# Fitting a nanobody to an alanine-rich surface of a VOC domain protein

Alanine offers a binding partner little to grip: a methyl group, with no charge and no side-chain hydrogen bonds. That was the problem posed by this site on a VOC domain-containing protein from the Terrabacteria group, where alanine-rich helices lay beside loops and a strand bearing charged residues. All structures and changes in binding described here came from computation, and none was measured.

Target sequence: MLDHIAIQVNDVAASAAFYDAVLAPLGGERKKRFGANISFGVTGHPLWLVPAQDFEPPREVHIAFTAADRATVDAFHAAALAVGAEVLHAPRLWPEYHDSYYGAFVRDPDGNNIEAVCHCA

Starting nanobody: QVQLVESGGGSVQAGGSLRLSCAASGYTFSTGFTGWFRQAPGKEREGVAALLAKDDITYYADSVKGRFTVSLDNAKNTVYLQMNSLKPEDTALYYCAAIGPPKGSSSSGSYGLYWGQGTQVTVSA

Co-folded model of the target and the binder:
């Protein structure tokens, strides 16, 4: 279905540091480098950070990452707090989506909406 | 099981220094992600400093940059927070947190958040 996604970022080093932190609780780590591009993943490398060349103010993108359990969502949020990221929504249940939806939302350095979500009871 | 024990808190006058320690059992700091947080009465817990040891990434809140330093002693499996030029605004309960799987028991797909009990820092004017 979805093979990979590439997001354009203003500062690859700053974005890579952010994703190092917030993806670590999810088992995410740097995987591949192709020129200035850096990828992240658990077993593969589906997320790519790509330098923006002709920067226009972008519209935000929303990306949700799977968390194994609610404690992992809480760890994602703590990681974001530890590196000073803006928290959009602290971890909570989202019954408006479904009964077991547990998620947290933060901003990356480019203002994208980054979520960790668990569908576990 | 993961245990984090903070120590080194106490009372000090403004301009003074303290060094907080966070010793771990069941968790290896050299491959981990460690955060220092603080919470003043009636306020939300906030991030103060962080160390992502594998990637050698450090972070400091703007309010403490240049005054606080995080470090790791691998031999003692202990993370430190050196706090210099302390201000009354630094008065809070300080916590260390370990973010990730326990040491020696690789629980693939099990990622946790572990807190210490906290150590009080009081800075008088």
């Amino acid at each position: 279905m979805l093979d990979h996604i590439a997001i354009q970022v203003n500062d690859v080093a700053a974005s890579a540091a952010f994703y190092d932190a917030v993806l670590a609780p999810l088992g995410g780590e740097r995987k591949k480098r192709f020129g200035a591009n850096i990828s992240f993943g658990v077993t593969g490398h589906p997320l790519w950070l790509v330098p923006a060349q002709d920067f226009e103010p972008p519209r935000e993108v929303h990306i949700a990452f799977t968390a194994a359990d609610r404690a992992t969502v809480d760890a994602f949020h703590a990681a974001a707090l530890a590196v000073g990221a803006e928290v959009l929504h602290a971890p909570r249940l989202w019954p408006e989506y479904h009964d077991s939806y547990y998620g947290a939302f933060v901003r990356d350095p480019d203002g994208n909406n980054i979520e960790a979500v668990c569908h576990c009871a | 099981q993961v245990q984090l024990v903070e120590s080194g808190g106490g009372s000090v006058q403004a301009g003074g220094s303290l060094r907080l320690s966070c010793a771990a059992s069941g968790y290896t700091f050299s491959t981990g992600f460690t955060g220092w947080f603080r919470q003043a009465p009636g306020k939300e817990r906030e991030g103060v400093a962080a160390l992502l040891a594998k990637d050698d990434i450090t972070y400091y809140a703007d309010s403490v940059k240049g005054r606080f330093t995080v470090s790791l002693d691998n031999a003692k499996n202990t993370v430190y927070l050196q706090m210099n030029s302390l201000k009354p605004e630094d008065t809070a309960l300080y916590y260390c947190a370990a973010i990730g799987p326990p040491k020696g028991s690789s629980s693939s797909g099990s990622y946790g958040l572990y807190w210490g009990q906290g150590t009080q820092v009081t800075v008088s004017a």

Residues are numbered sequentially along each chain, without an antibody numbering scheme. Edits always refer to the binder, and each trial was built on and compared with the current lead, the best design up to that point.

1. The first trial, p.Pro101Asn + p.Gly104Arg, changed two CDR3 residues that had no steady hold on the target. Predicted affinity rose, and this became the current lead. Asn101 met target Ala24, while Arg104 found no steady partner. Binder Tyr59 gained a hydrogen bond to the target's Ala17 backbone, although binder Lys54 lost its salt bridge to Glu29. The binder may have settled differently, but neither edit could be credited alone.

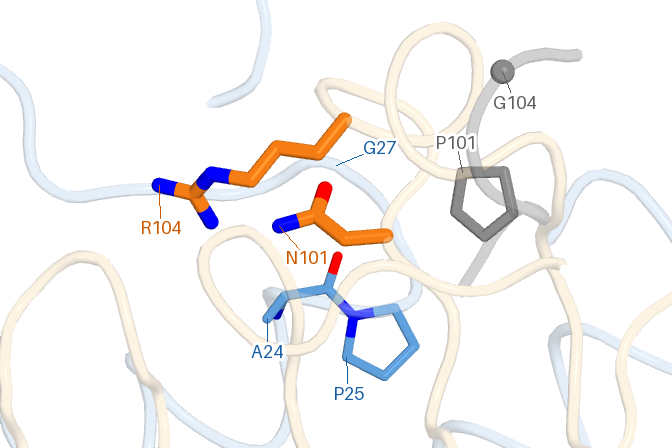
Close-up of p.Pro101Asn + p.Gly104Arg near target Ala24, Pro25 and Gly27, with the old binder laid onto the new pose, old side chains gray, new ones orange and target residues blue. Only one of the repeated predictions is pictured each time, with dashes for its possible hydrogen bonds; the text counts only contacts that most of the models share.

2. Next came p.Phe33Ile + p.Lys103Thr + p.Leu113Asn. Phe33 in CDR1 had rested on target Ala21 and Ala79. In CDR3, Lys103 had paired with target Glu29 and bonded to the Val42 backbone, while Leu113 had covered Asp74, Ala75 and Ala78. The variant was far less likely to bind, by the model, and had no reliable placement. Losing a charge and nonpolar bulk together probably weakened several anchors.

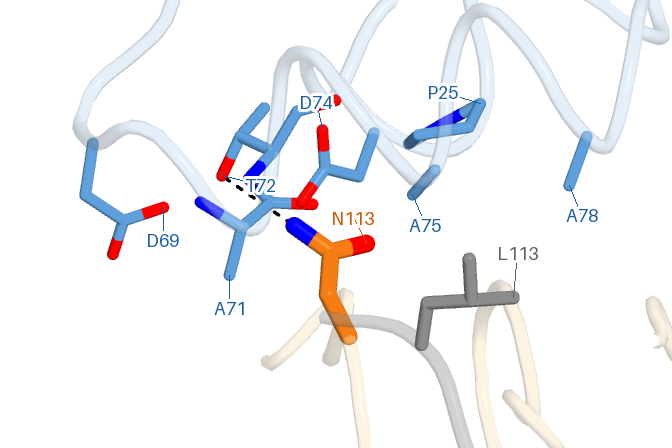
The p.Leu113Asn edit near target Asp74, Ala75 and Ala78.

3. The edit p.Ala50Met lengthened a CDR2 side chain that sat against target Ala82. Predicted affinity fell steeply, and no convincing complex emerged. With two methyl groups already in contact, there was probably no room for methionine.

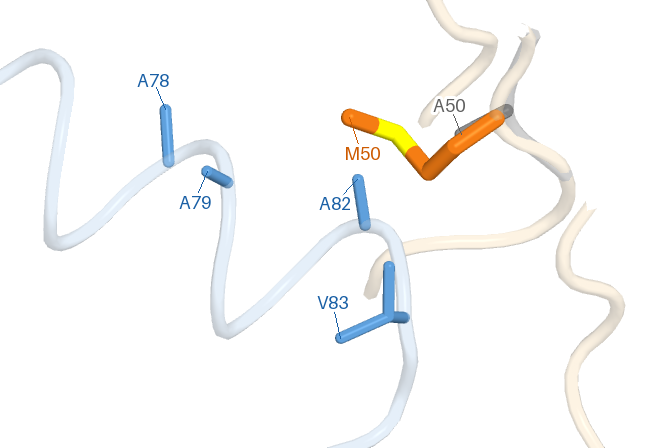
The p.Ala50Met edit on the earlier pose, near target Ala82 and Val83.

4. In CDR1, p.Phe33Tyr + p.Gly35Asp altered the ring on target Ala21 and Ala79 and a glycine that grazed Ala82. The pair was expected to hurt badly, and the binding mode became uncertain. A hydroxyl or a carboxylate could be costly to bury against methyl groups, though the two effects were not separated.

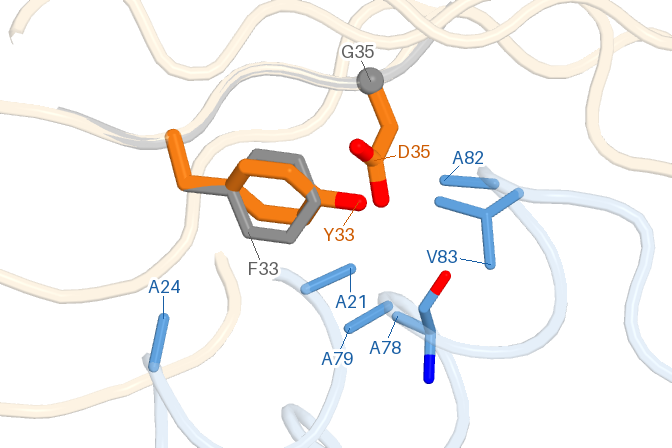
The p.Phe33Tyr + p.Gly35Asp edits on the earlier pose, near target Ala21, Ala79 and Ala82.

5. With p.Phe33Leu, the ring contacting target Ala21 and Ala79 gave way to an aliphatic side chain. Predicted affinity was about the same, and the current lead stayed. Leucine reached both alanines, suggesting that nonpolar coverage mattered more here than aromaticity.

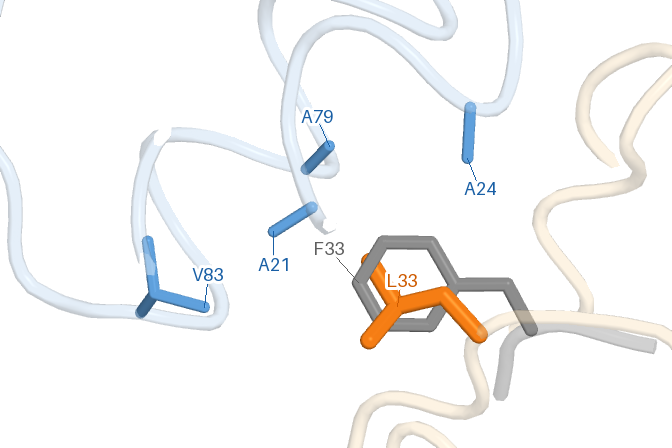
The p.Phe33Leu edit near target Ala21 and Ala79.

6. The pair p.Ala50Ile + p.Leu113Phe enlarged the residue facing target Ala82 and the one lying across Asp74, Ala75 and Ala78. Predicted affinity was much lower, with no dependable pose. Crowding at position 50 could have sufficed, so the effect of Phe113 remained unknown.

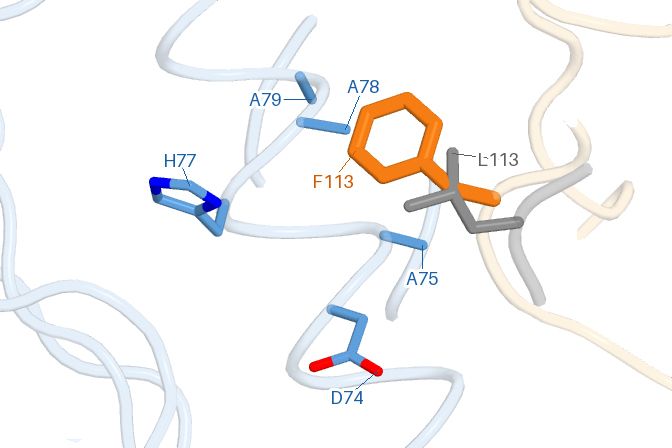
The p.Leu113Phe edit on the earlier pose, near target Asp74, Ala75 and Ala78.

7. This trial combined p.Phe33Tyr + p.Tyr59Ser + p.Gly112Leu. Phe33 had covered target Ala21 and Ala79, and Gly112 in CDR3 had brushed Ala71 and Ala75. Tyr59 in CDR2 had contacted Ala17, Ala21 and Val83, besides its hydrogen bond. By the model, binding was far less likely, and the binder could not be placed with confidence. Lost surface at 59, added bulk at 112 or the hydroxyl at 33 might each have contributed.

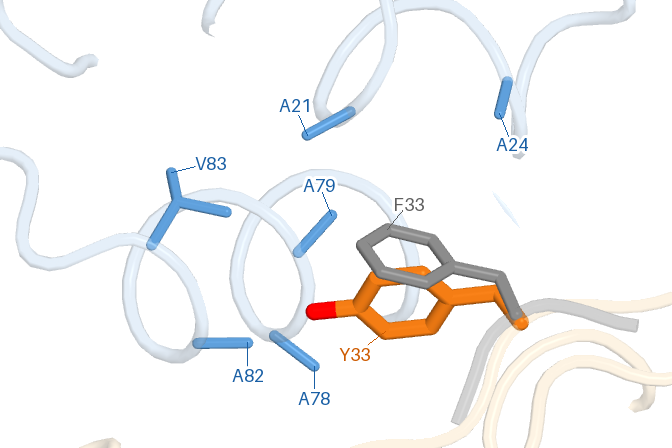
The p.Phe33Tyr edit on the earlier pose, near target Ala21, Ala79 and Val83.

8. The edits p.Tyr59Phe + p.Pro102Ser removed the hydroxyl from the ring at target Ala17 and replaced a CDR3 proline touching Pro25, Leu26 and Gly27. Predicted affinity hardly moved, so neither was kept. Phe59 still met Ala17, Ala21 and Val83, while Ser102 had no steady contact. The hydrogen bond thus looked dispensable, although binder Lys54 regained its salt bridge to target Glu29 and may have compensated.

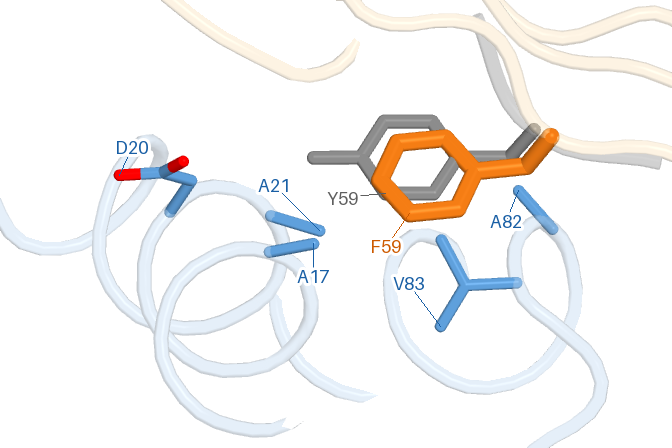
The p.Tyr59Phe edit near target Ala17, Ala21 and Val83.

9. Three charges arrived with p.Leu52Glu + p.Ile99Arg + p.Pro102Arg. Leu52 in CDR2 had leaned on target Asp20, Ile99 in CDR3 on Pro25, Ala75, Ala78 and Ala79, and Pro102 on the Pro25 to Gly27 stretch. Predicted affinity dropped sharply, leaving no trustworthy pose. Glu52 may have repelled Asp20, and Arg99 would have faced a patch with no counter-charge.

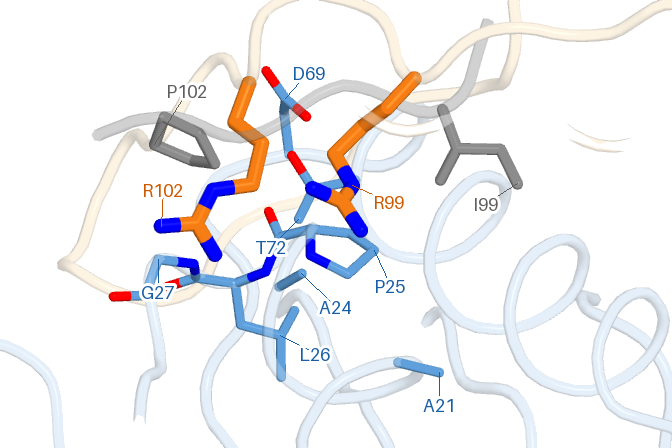
The p.Ile99Arg + p.Pro102Arg edits on the earlier pose, near target Pro25, Leu26 and Gly27.

10. Within CDR3, p.Gly100Pro + p.Ser105Gly + p.Leu113Val were tried together. Gly100 had skimmed target Ala24, Pro25 and Ala75, Ser105 had no steady partner, and Leu113 had spanned Asp74, Ala75 and Ala78. Predicted affinity was higher, making this the current lead. Pro100 settled against Ala75, Gly105 stayed free, and Val113 kept both alanines while leaving Asp74. A stiffer loop or a neater nonpolar fit might explain the gain.

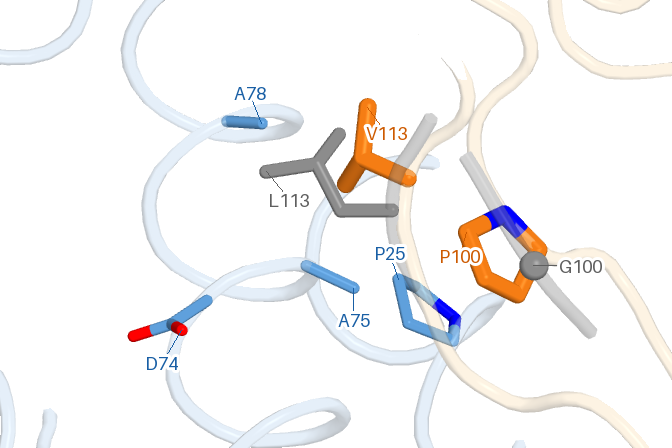
The p.Leu113Val + p.Gly100Pro edits near target Pro25, Asp74, Ala75 and Ala78.

11. The edit p.Ala50Met was tested on this new background, where Ala50 only grazed target Ala82. It was expected to hurt severely. Methionine did reach Ala82 and Val83, so the contacts alone did not explain the loss, but accommodating it may have strained the surrounding fit.

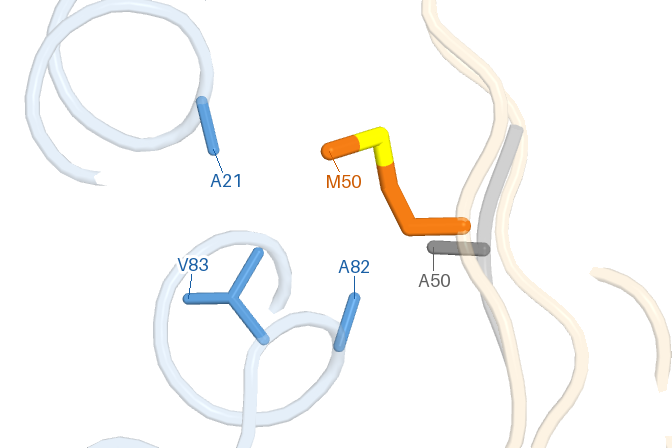
The p.Ala50Met edit near target Ala21, Ala82 and Val83.

12. In p.Pro100Gly + p.Asn101Ala, the proline on target Ala75 reverted to glycine, and an asparagine in faint contact with Ala24 was trimmed. Predicted affinity was essentially unchanged, and the current lead stood. Gly100 skimmed Pro25 and Ala75, Ala101 touched nothing steadily, and binder Ile99 picked up Ala75. Neither replaced side chain appeared essential, which cast doubt on stiffening as the explanation for trial 10.

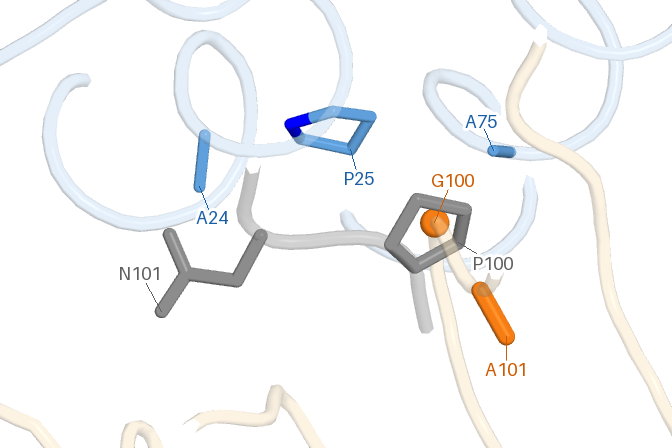
The p.Pro100Gly + p.Asn101Ala edits near target Ala24, Pro25 and Ala75.

13. The single edit p.Lys103Arg kept the positive charge. In the current lead, lysine lay against target Gly27, Glu29 and Val42, close to Lys31, and bonded to the Val42 backbone without forming a salt bridge. The variant was more likely to bind, by the model, and became the current lead. Arginine retained those contacts and added a salt bridge to Glu29 and a hydrogen bond to the Gly27 backbone. Its broad guanidinium group probably served several acceptors at once, despite the nearby positive charge.

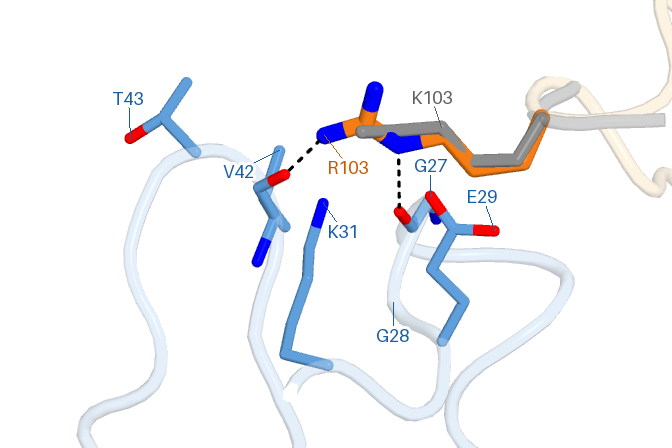
The p.Lys103Arg edit near target Gly27, Glu29, Lys31 and Val42.

14. With p.Ala50Asn, a polar amide replaced the methyl against target Ala82. Predicted affinity was far lower. Asn50 still touched Ala82 but gained no hydrogen bond to the target, and binder Ile57, Tyr59 and Pro100 lost their respective contacts with Asp20, Ala21 and Ala75. Extra volume was the likely problem, perhaps compounded by burying the amide.

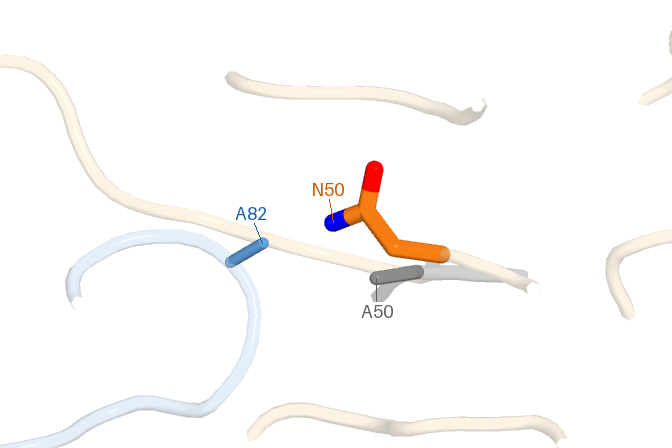
The p.Ala50Asn edit beside target Ala82.

15. The combination p.Phe33Lys + p.Gly112Glu + p.Val113Tyr changed the ring on target Ala21 and Ala79, the glycine skirting Ala71, and the valine on Ala75 and Ala78. Binding became much less likely, by the model, with no credible arrangement of the complex. Charges facing alanines were plausible causes, as was the bulk of tyrosine.

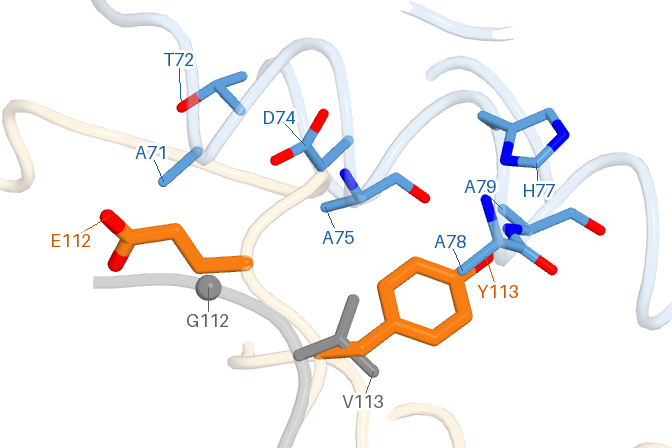
The p.Val113Tyr + p.Gly112Glu edits on the earlier pose, near target Ala71, Asp74, Ala75 and Ala78.

16. Two aromatic residues changed in p.Phe33Tyr + p.Tyr59Arg, the first lying on target Ala21 and Ala79, the second on Ala17, Ala21 and Val83. Predicted affinity fell a long way, and the pose was unresolved. Arginine probably suited this nonpolar patch poorly. Tyr33 had now appeared in three heavy predicted losses, but never alone, so it remained only a suspect.

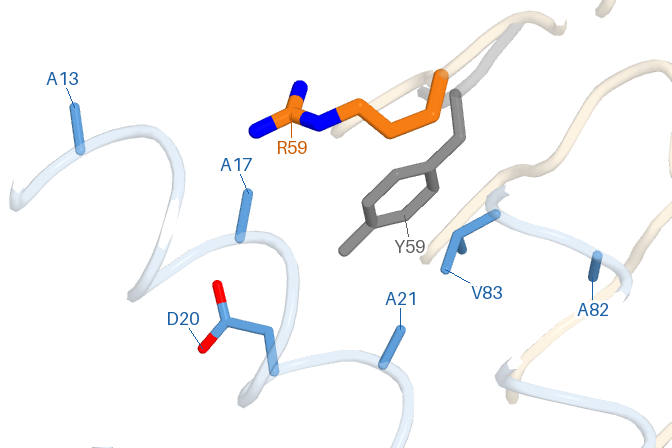
The p.Tyr59Arg edit on the earlier pose, near target Ala17, Asp20, Ala21 and Val83.

17. The edit p.Ala50Leu put a branched hydrocarbon where alanine had met target Ala82. It was expected to hurt greatly. Leu50 kept that contact and some others formed elsewhere, but binder Leu52 and Ile57 left target Asp20, and Tyr59 left Ala21. Polar and nonpolar replacements had both fared poorly, which pointed to size: a larger residue seemed to lever CDR2 away from the helix.

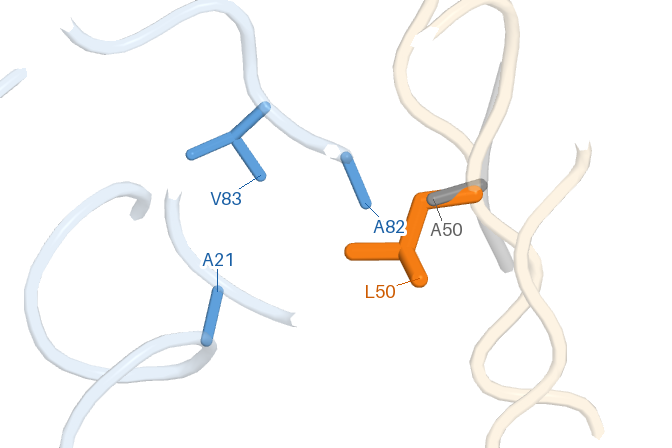
The p.Ala50Leu edit near target Ala21, Ala82 and Val83.

18. In p.Phe33Leu + p.Tyr59Met + p.Pro102Leu, flexible nonpolar chains replaced Phe33 on target Ala21 and Ala79, Tyr59 on Ala17, Ala21 and Val83, and Pro102 on Pro25. Predicted affinity was lower. Leu33 added Pro25, and Leu102 made a backbone hydrogen bond with Ala24. However, Met59 lost Ala21 and the bond to Ala17, and binder Arg103 lost its salt bridge to Glu29. Since Leu33 alone had been tolerated earlier, the other edits were likelier causes.

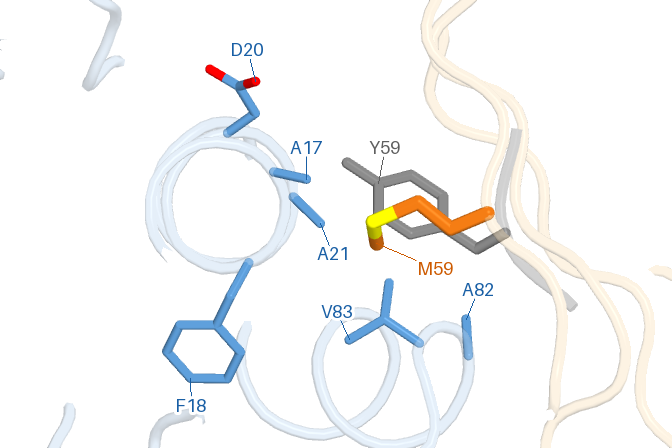
The p.Tyr59Met edit near target Ala17, Ala21 and Val83.

The best design overall came from trial 13 and carried p.Gly100Pro + p.Pro101Asn + p.Lys103Arg + p.Gly104Arg + p.Ser105Gly + p.Leu113Val, all in CDR3. Its predicted affinity was far higher than that of the starting nanobody. In its confidently modelled interface, Arg104 joined Arg103 in pairing with target Glu29.

Final sequence: QVQLVESGGGSVQAGGSLRLSCAASGYTFSTGFTGWFRQAPGKEREGVAALLAKDDITYYADSVKGRFTVSLDNAKNTVYLQMNSLKPEDTALYYCAAIPNPRRGSSSGSYGVYWGQGTQVTVSA

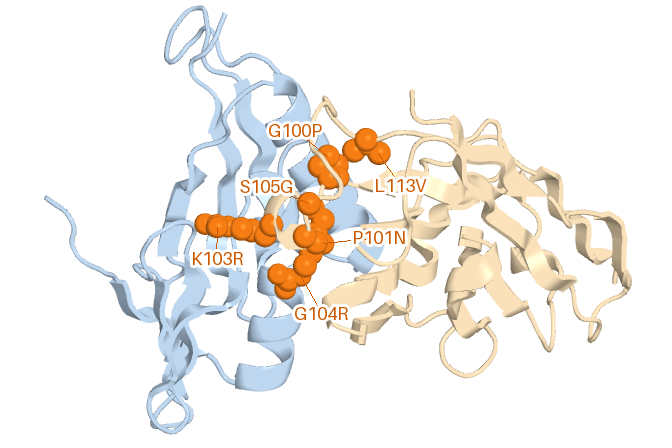
The whole final complex, with the target pale blue, the binder pale orange and side chains that differ from the start as orange spheres.

For this target, the predictions favored close nonpolar coverage of the helices, with positive charge at the edge. On the binder, that meant phenylalanine or leucine at 33 over target Ala21 and Ala79, alanine at 50 against Ala82, and an aromatic ring at 59 over Ala17, Ala21 and Val83. Binder Ile99 and Val113 covered the patch around Ala78, framework Phe37 met Leu81 and Ala82, and Leu52 and Ile57 rested on Asp20, though none was varied alone. The clearest single gain came from arginine at 103, which engaged target Glu29 and the Gly27 and Val42 backbones. The predictions argued most firmly against enlarging position 50 and, on the weaker evidence of combined edits, against placing charged or polar groups on the alanine-rich face.